The target is a DinB family protein from Deinococcus: MVRTNGRINAAMIDGLEPDDWNLTDGLGGESIRDQLTHIAHFRYGWLKELAPEHMGNARATMKRGDDGSIQMLISEPEDIKTSLLDGDEAAFQAVQAAKAQGRSFEGYADPAMILARTLAHDANHRGTIMSVLRINGRKRPEIRQAMYGLWGEE

The starting nanobody, numbered sequentially along its chain: QVQLVESGGGLVQAGGSLRLSCAASGRTYLLSVEGWFRQAPGKERESVAAIGTYLGRTHYADSVKGRFTISRDNSKNTVYLQMNSLKPEDTAVYYCAANRRGRYYEAEYMQYWGQGTQVTVSS

Predicted structure:
């Protein structure tokens, strides 16, 4: 589940053209770069709060500044991809360990539910990214193919 | 972080076939492009073939199109180069290489390199 979702995110990153990364909807929405940075940060955030012993190589991609604003800590596609996939590996290990111990995380009766929440979070961002590409006339058929084609290959 | 190890080189007669393997270990999920390069004595290193780790797109040098096939086994983290209809001019040290950048298939963008394996095609 999480590993297939991670492969979809990796395929999206690998399939973007260099000039796609700063595209927005033109209406004040977040760029594709910022959307993917949020994807990467989500697993870091819940690992830090719920499974700090399983952080592995997970790292923050953003932080809240003193004025309450969100500050991006990374911007390069390679760094975003690394943070996302390292976070996914840490998340997988955290859930596997909880299952093996017959335990869960605070606020979750089933440890697999945090993975379901992670998938839903990522899918929302990916849908937004596809809309930004479409609004800007970018088709990217290989990305769309990966989003639907990888789920049967585990 | 990522280690690459080639195998499968050797001596073969013209018209023959060889299959090269490149086994990846370490944080292999970070890879975006994996490829094969070769260097003959006194020549510069050249691209042979490349494959996208997640997108599966393949690229071939014109000199090998139709004779060589690159493929990937995700379960083994291994990339293969099937070399058919070998010619003496295919004689070289073959190197496996990879990068984390996607879209970048040229040697100057490769971040990880194997040690090389000798392929010798005799007439």
């Amino acid at each position: 589940m999480v590993r297939t979702n991670g492969r979809i995110n990796a395929a999206m990153i690998d399939g973007l053209e260099p000039d796609d990364w700063n595209l927005t909807d033109g209406l004040g929405g977040e760029s594709i770069r910022d959307q993917l940075t949020h994807i990467a940060h989500f697993r870091y955030g819940w690992l830090k709060e719920l499974a700090p012993e399983h952080m592995g190589n997970a790292r923050a991609t953003m932080k809240r500044g003193d004025d309450g604003s969100i500050q991006m800590l990374i911007s390069e596609p390679e760094d975003i991809k690394t943070s996302l996939l390292d976070g996914d590996e840490a998340a997988f290990q955290a859930v596997q360990a909880a299952k093996a111990q017959g335990r869960s995380f605070e606020g979750y009766a089933d440890p697999a539910m945090i993975l379901a929440r992670t998938l839903a979070h990522d899918a929302n961002h990916r849908g937004t990214i596809m809309s930004v590409l479409r609004i800007n006339g970018r088709k990217r058929p290989e990305i769309r193919q990966a989003m639907y084609g990888l789920w049967g290959e585990e | 972080q990522v280690q690459l190890v080639e195998s499968g080189g050797g001596l073969v007669q013209a018209g023959g076939s060889l299959r090269l393997s490149c086994a990846a270990s370490g944080r292999t999920y970070l890879l975006s492009v994996e490829g094969w390069f070769r260097q003959a004595p006194g020549k510069e290193r050249e691209s042979v073939a490349a494959i996208g780790t997640y997108l599966g797109r393949t690229h071939y040098a014109d000199s090998v199109k139709g004779r060589f096939t690159i493929s990937r086994d995700n379960s083994k983290n291994t990339v293969y180069l099937q070399m058919n209809s070998l010619k003496p001019e295919d004689t070289a040290v073959y190197y496996c290489a990879a990068n984390r950048r996607g879209r970048y298939y040229e040697a100057e963008y490769m971040q990880y390199w194997g040690q090389g394996t000798q392929v010798t095609v005799s007439s």

Every structure and outcome here is a model's prediction of the interface, and none comes from an experiment.

## Step 1: CDR1 and CDR3

Together, R27L, S32Y and R103K are predicted to bind far worse, and the start remains the working design. In it, the binder's R27 and R103 form salt bridges with target D86 and E17, while S32 hydrogen-bonds to target D14 and K81. Leucine removes a charge and tyrosine may crowd the serine's site, but without a reliable pose the cause stays open.

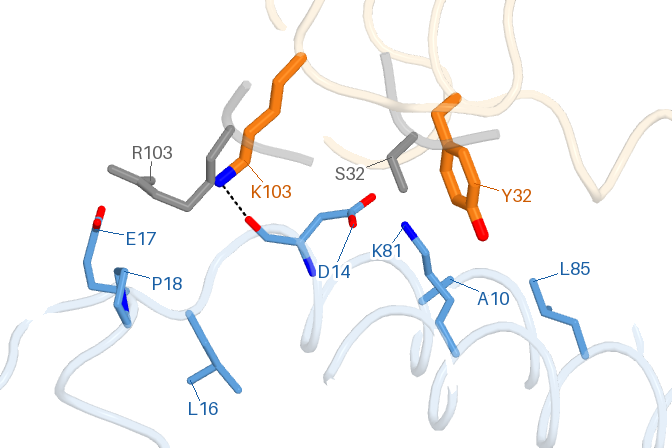
S32Y and R103K near target D14, E17 and K81, with old side chains gray, new ones orange and target residues blue. The close-ups each come from a single predicted structure, whose polar contacts are dashed; the text goes by what most predictions agree on, which may be fewer bonds.

## Step 2: Positions 55, 103 and 109

With L55I, R103Y and Y109D, predicted affinity holds level, so none is kept. I55 retains leucine's contacts with target A11 and D14 and adds G15 and E142. Y103 gives up the salt bridge to target E17, and position 109 makes no lasting contact either way. The bridge may be dispensable here, or the extra packing may offset its loss.

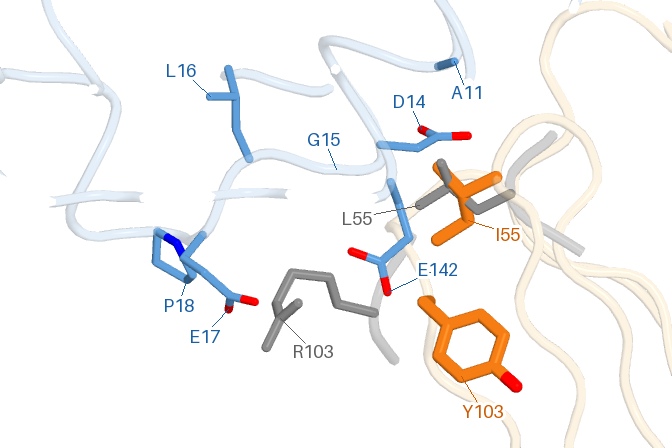
L55I and R103Y beside target A11, D14, G15, E17 and E142.

## Step 3: Positions 55, 100 and 111

The combination of L55I, R100T and Q111D is predicted to be harmless, though no improvement, and is set aside. I55 rests on target A11, G15 and E142. T100 hydrogen-bonds to target E78, replacing arginine's salt bridge there and its hydrogen bond to T82. Binder positions 101 and 111 also lose their links to E78, so the contacts do not explain the even result.

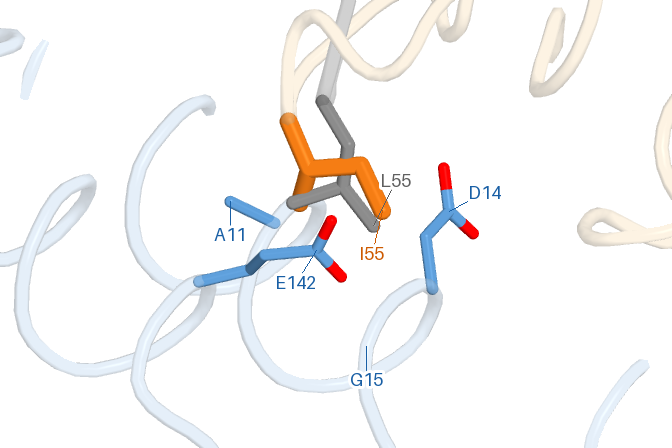
L55I among target A11, D14, G15 and E142.

## Step 4: Positions 30 and 56

L30I and G56P are predicted to boost binding, and both enter the working design. I30 touches target T82 but no longer L85. P56, like the glycine before it, makes no stable contact, though proline may stiffen CDR2. Binder R57 now lies against target E142, and R100 gains a salt bridge to target D79 and a hydrogen bond to the E78 backbone, while Q111 releases E78. Neither swap can be credited alone.

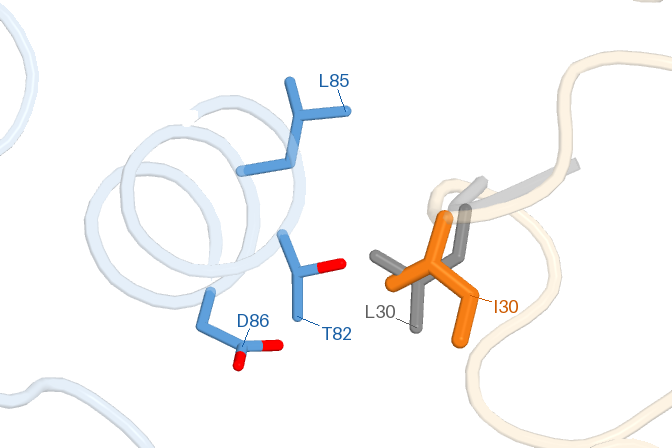
L30I next to target T82, L85 and D86.

## Step 5: Positions 28 and 55

T28A and L55V leave predicted binding about where it was, and are not adopted. Position 28 stays clear of the target, and V55 meets the same target residues as leucine: A11, D14 and E142. A smaller branched hydrocarbon appears sufficient for this patch.

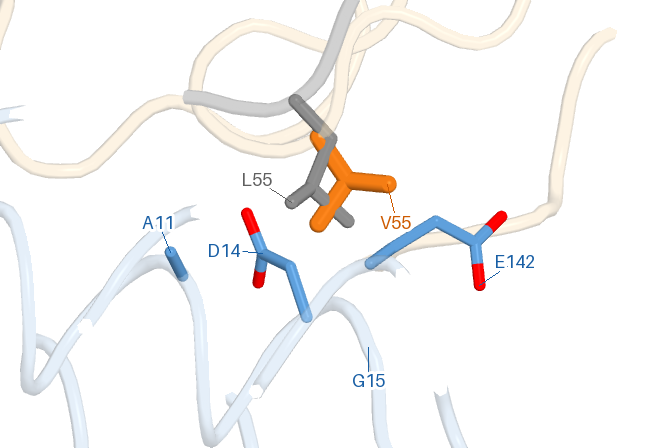
L55V facing target A11, D14, G15 and E142.

## Step 6: Two CDR3 arginines

Predicted affinity falls with R100T and R103G, and the working design stands. T100 only hydrogen-bonds to target E78, losing D79 and T82. G103 abandons target E17 and the hydrogen bonds to the G15 and L16 backbone. Binder L31 and R101 also lose contacts, though N74 gains one with target E153. Earlier variants tolerated losing either arginine, so losing both, or the changed background, may be what matters.

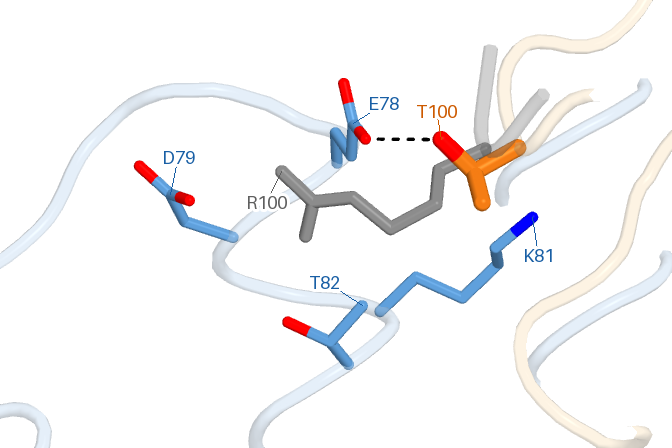
R100T alongside target E78, D79, K81 and T82.

## Step 7: Positions 55, 100 and 103

The variant with L55E, R100L and R103T is far inferior by the score and is dropped. It has no dependable pose to inspect. Chemically, it removes two positive charges facing acidic target residues and puts a carboxylate where leucine met target D14 and E142, which probably invites repulsion.

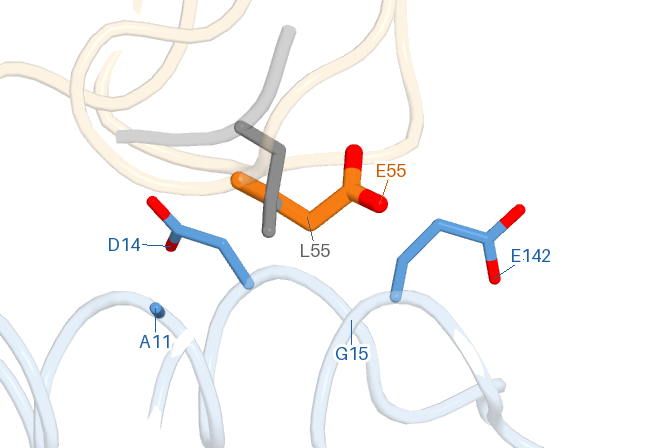
L55E near target A11, D14, G15 and E142.

## Step 8: Positions 55 and 103

L55Y with R103L is predicted to diminish binding sharply, and neither is retained. Y55 touches target E142 but leaves A11 and D14, and binder R57 stops packing against E142. L103 lies on target D14, without arginine's salt bridge or backbone hydrogen bonds. The ring may suit position 55 less well than an aliphatic group, though the two effects cannot be separated.

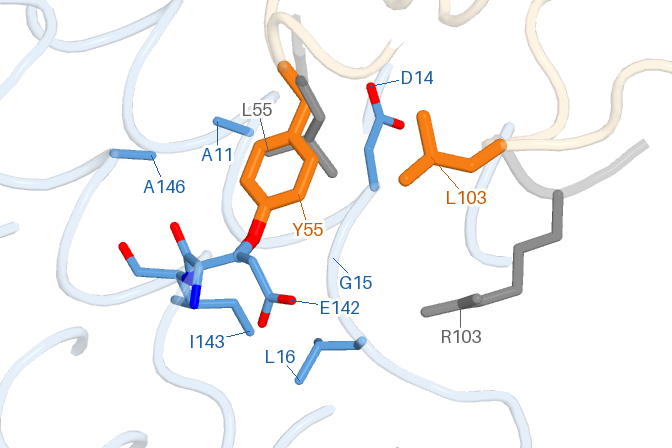
L55Y and R103L with target A11, D14, G15, L16 and E142.

## Step 9: Positions 54, 57 and 103

Y54S, R57Y and R103F bring a steep fall in predicted affinity and are discarded. The model cannot place this variant with confidence. In the working design, Y54 covers target R7, A10 and A11, while the two arginines pair with target E142 and E17. Serine offers little surface, and neither new ring supplies a positive charge.

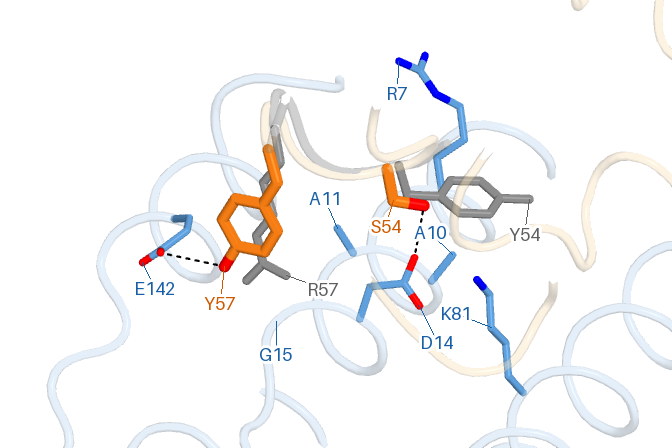
Y54S and R57Y near target R7, A10, A11 and E142.

## Step 10: Positions 30 and 55

The pair I30W and L55R is predicted to be very harmful, leaving the working design in place. No trustworthy pose emerges. Tryptophan may be too bulky where isoleucine meets target T82, and arginine, despite nearby acids, may be a poor substitute for leucine against target A11.

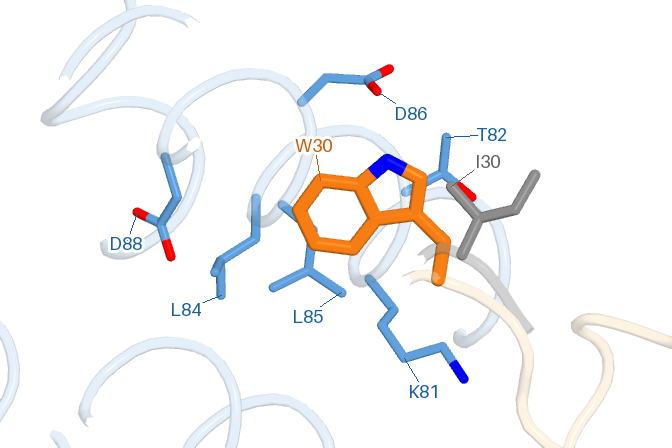
I30W, overlaid on the earlier design's pose, near target K81, T82, L85 and D86.

## Step 11: Three CDR2 positions

A design carrying Y54N, L55V and R57Y is predicted to bind much worse and goes no further. N54 keeps target A10 and A11 and hydrogen-bonds to D14, but loses R7. Y57 forfeits the salt bridge to target E142, which binder P56 now touches. V55 preserves its contacts and was tolerated in step 5, so positions 54 and 57 are the likelier causes.

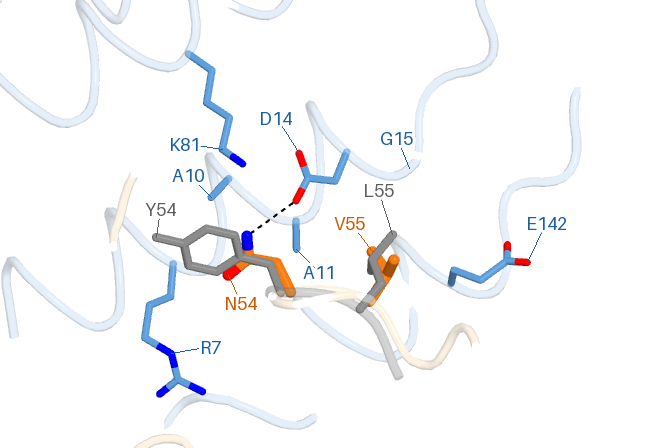
Y54N and L55V against target R7, A10, A11, D14 and E142.

## Step 12: One swap in each loop

Predicted affinity drops heavily with I30V, Y54S and R100L, so none carries forward. V30 still meets target T82, and its backbone hydrogen-bonds to K81. S54 loses target R7, while L100 merely rests on target E78, with no polar bonds. Binder R101 leaves E78 as Q111 regains it, and R27 approaches the like-charged target R59. Losing the ring and the charge plausibly accounts for much of the decline.

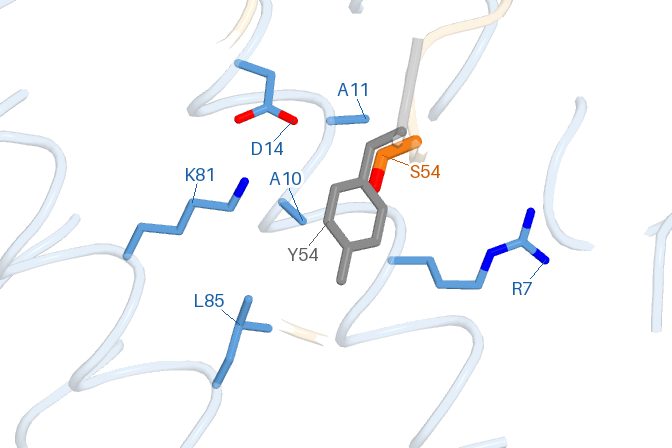
Y54S beside target R7, A10, A11 and D14.

## Step 13: Two threonines

By the score, I30T with R100T is inferior, and the working design is unchanged. T30 keeps target T82 and adds a backbone hydrogen bond to K81. T100 touches and hydrogen-bonds to target E78 but no longer reaches D79 or T82, and binder R101 comes off E78. As in step 6, arginine's reach seems valuable now that it engages D79.

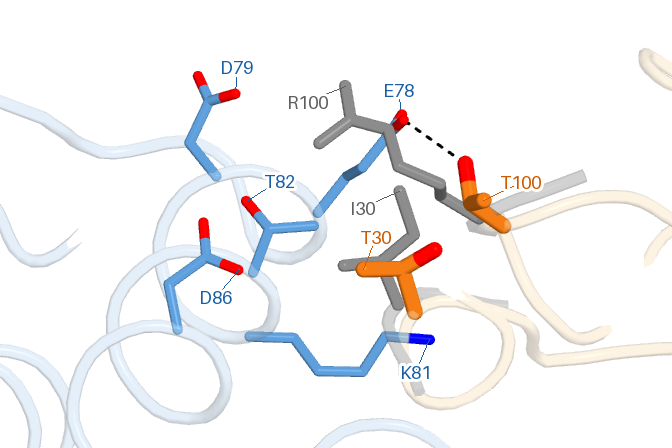
R100T and I30T along target E78, D79, K81 and T82.

## Step 14: CDR1 and CDR2

Y29F, S32E and L55Y are predicted to bind far worse and are left behind. The pose is too uncertain to read. Y29 lies on target L85, D86 and E89 in the working design, and phenylalanine lacks the hydroxyl that likely bonds to D86. E32 would bring negative charge toward target D14, and Y55 repeats a swap from step 8.

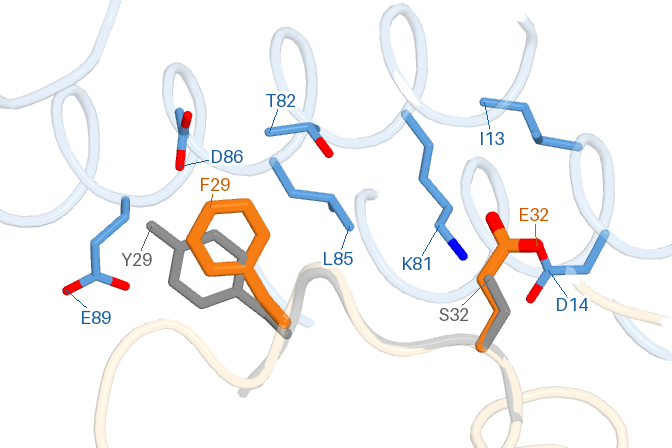
Y29F and S32E, overlaid on the earlier design's pose, near target D14, K81, L85, D86 and E89.

## Step 15: Positions 53, 101 and 102

Predicted affinity rises with T53V, R101K and G102A, and all three join the working design. A102 sits against target D14, which glycine only grazed. K101 keeps arginine's contact with target E78, position 53 stays off the target, and the backbone of binder I30 gains a hydrogen bond to target K81. The added methyl at 102 may fill a small gap, but no variant isolates it.

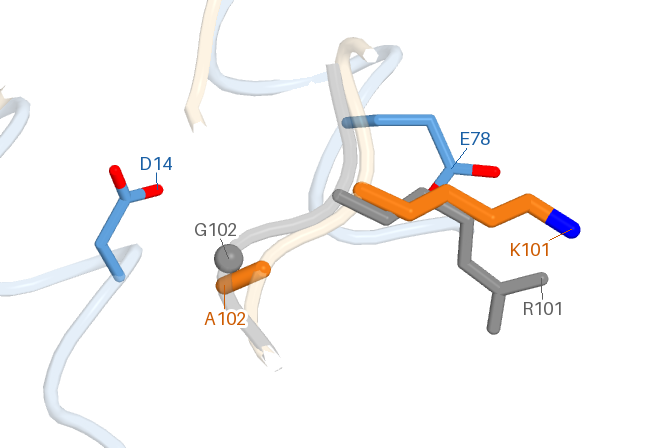
R101K and G102A beside target D14 and E78.

## What the predictions favor

The best design overall carries L30I, T53V, G56P, R101K and G102A. It has a confidently modelled interface and is predicted to bind far better than the start.

Its sequence: QVQLVESGGGLVQAGGSLRLSCAASGRTYILSVEGWFRQAPGKERESVAAIGVYLPRTHYADSVKGRFTISRDNSKNTVYLQMNSLKPEDTAVYYCAANRKARYYEAEYMQYWGQGTQVTVSS

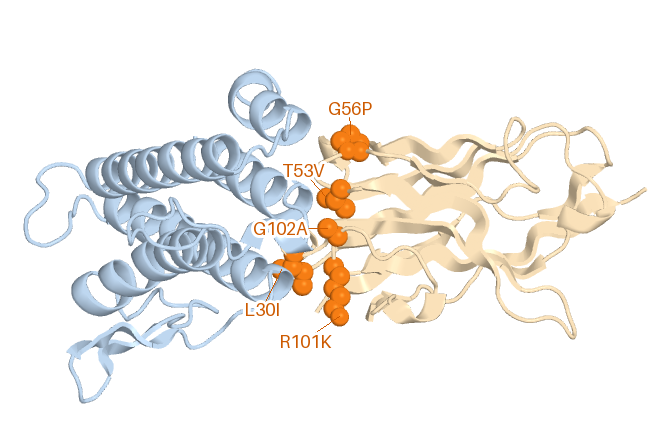
The final complex, with the target pale blue, the binder pale orange and side chains that differ from the start as orange spheres.

The predictions favor positive side chains facing this largely acidic, mostly helical surface. Binder R27 pairs with target D86, R57 with E142, R100 with D79 and R103 with E17, while K101 rests on E78.

Between the charges, they favor a close fit: tyrosine at binder position 54 over target R7, A10 and A11, a branched aliphatic residue at 55 on A11, isoleucine at 30 on T82 and alanine at 102 on D14. Binder Y29 and S32 supply hydrogen bonds to target D86 and to D14 and K81, respectively. Away from direct contact, V53 and P56 accompany the predicted gains.

The changes to avoid are bulky side chains at binder positions 30 and 32, aromatic or charged ones at 55, small ones at 54, and loss of the arginine at 57 or of both those at 100 and 103. Each was tried only alongside other swaps, so these cautions are inferences.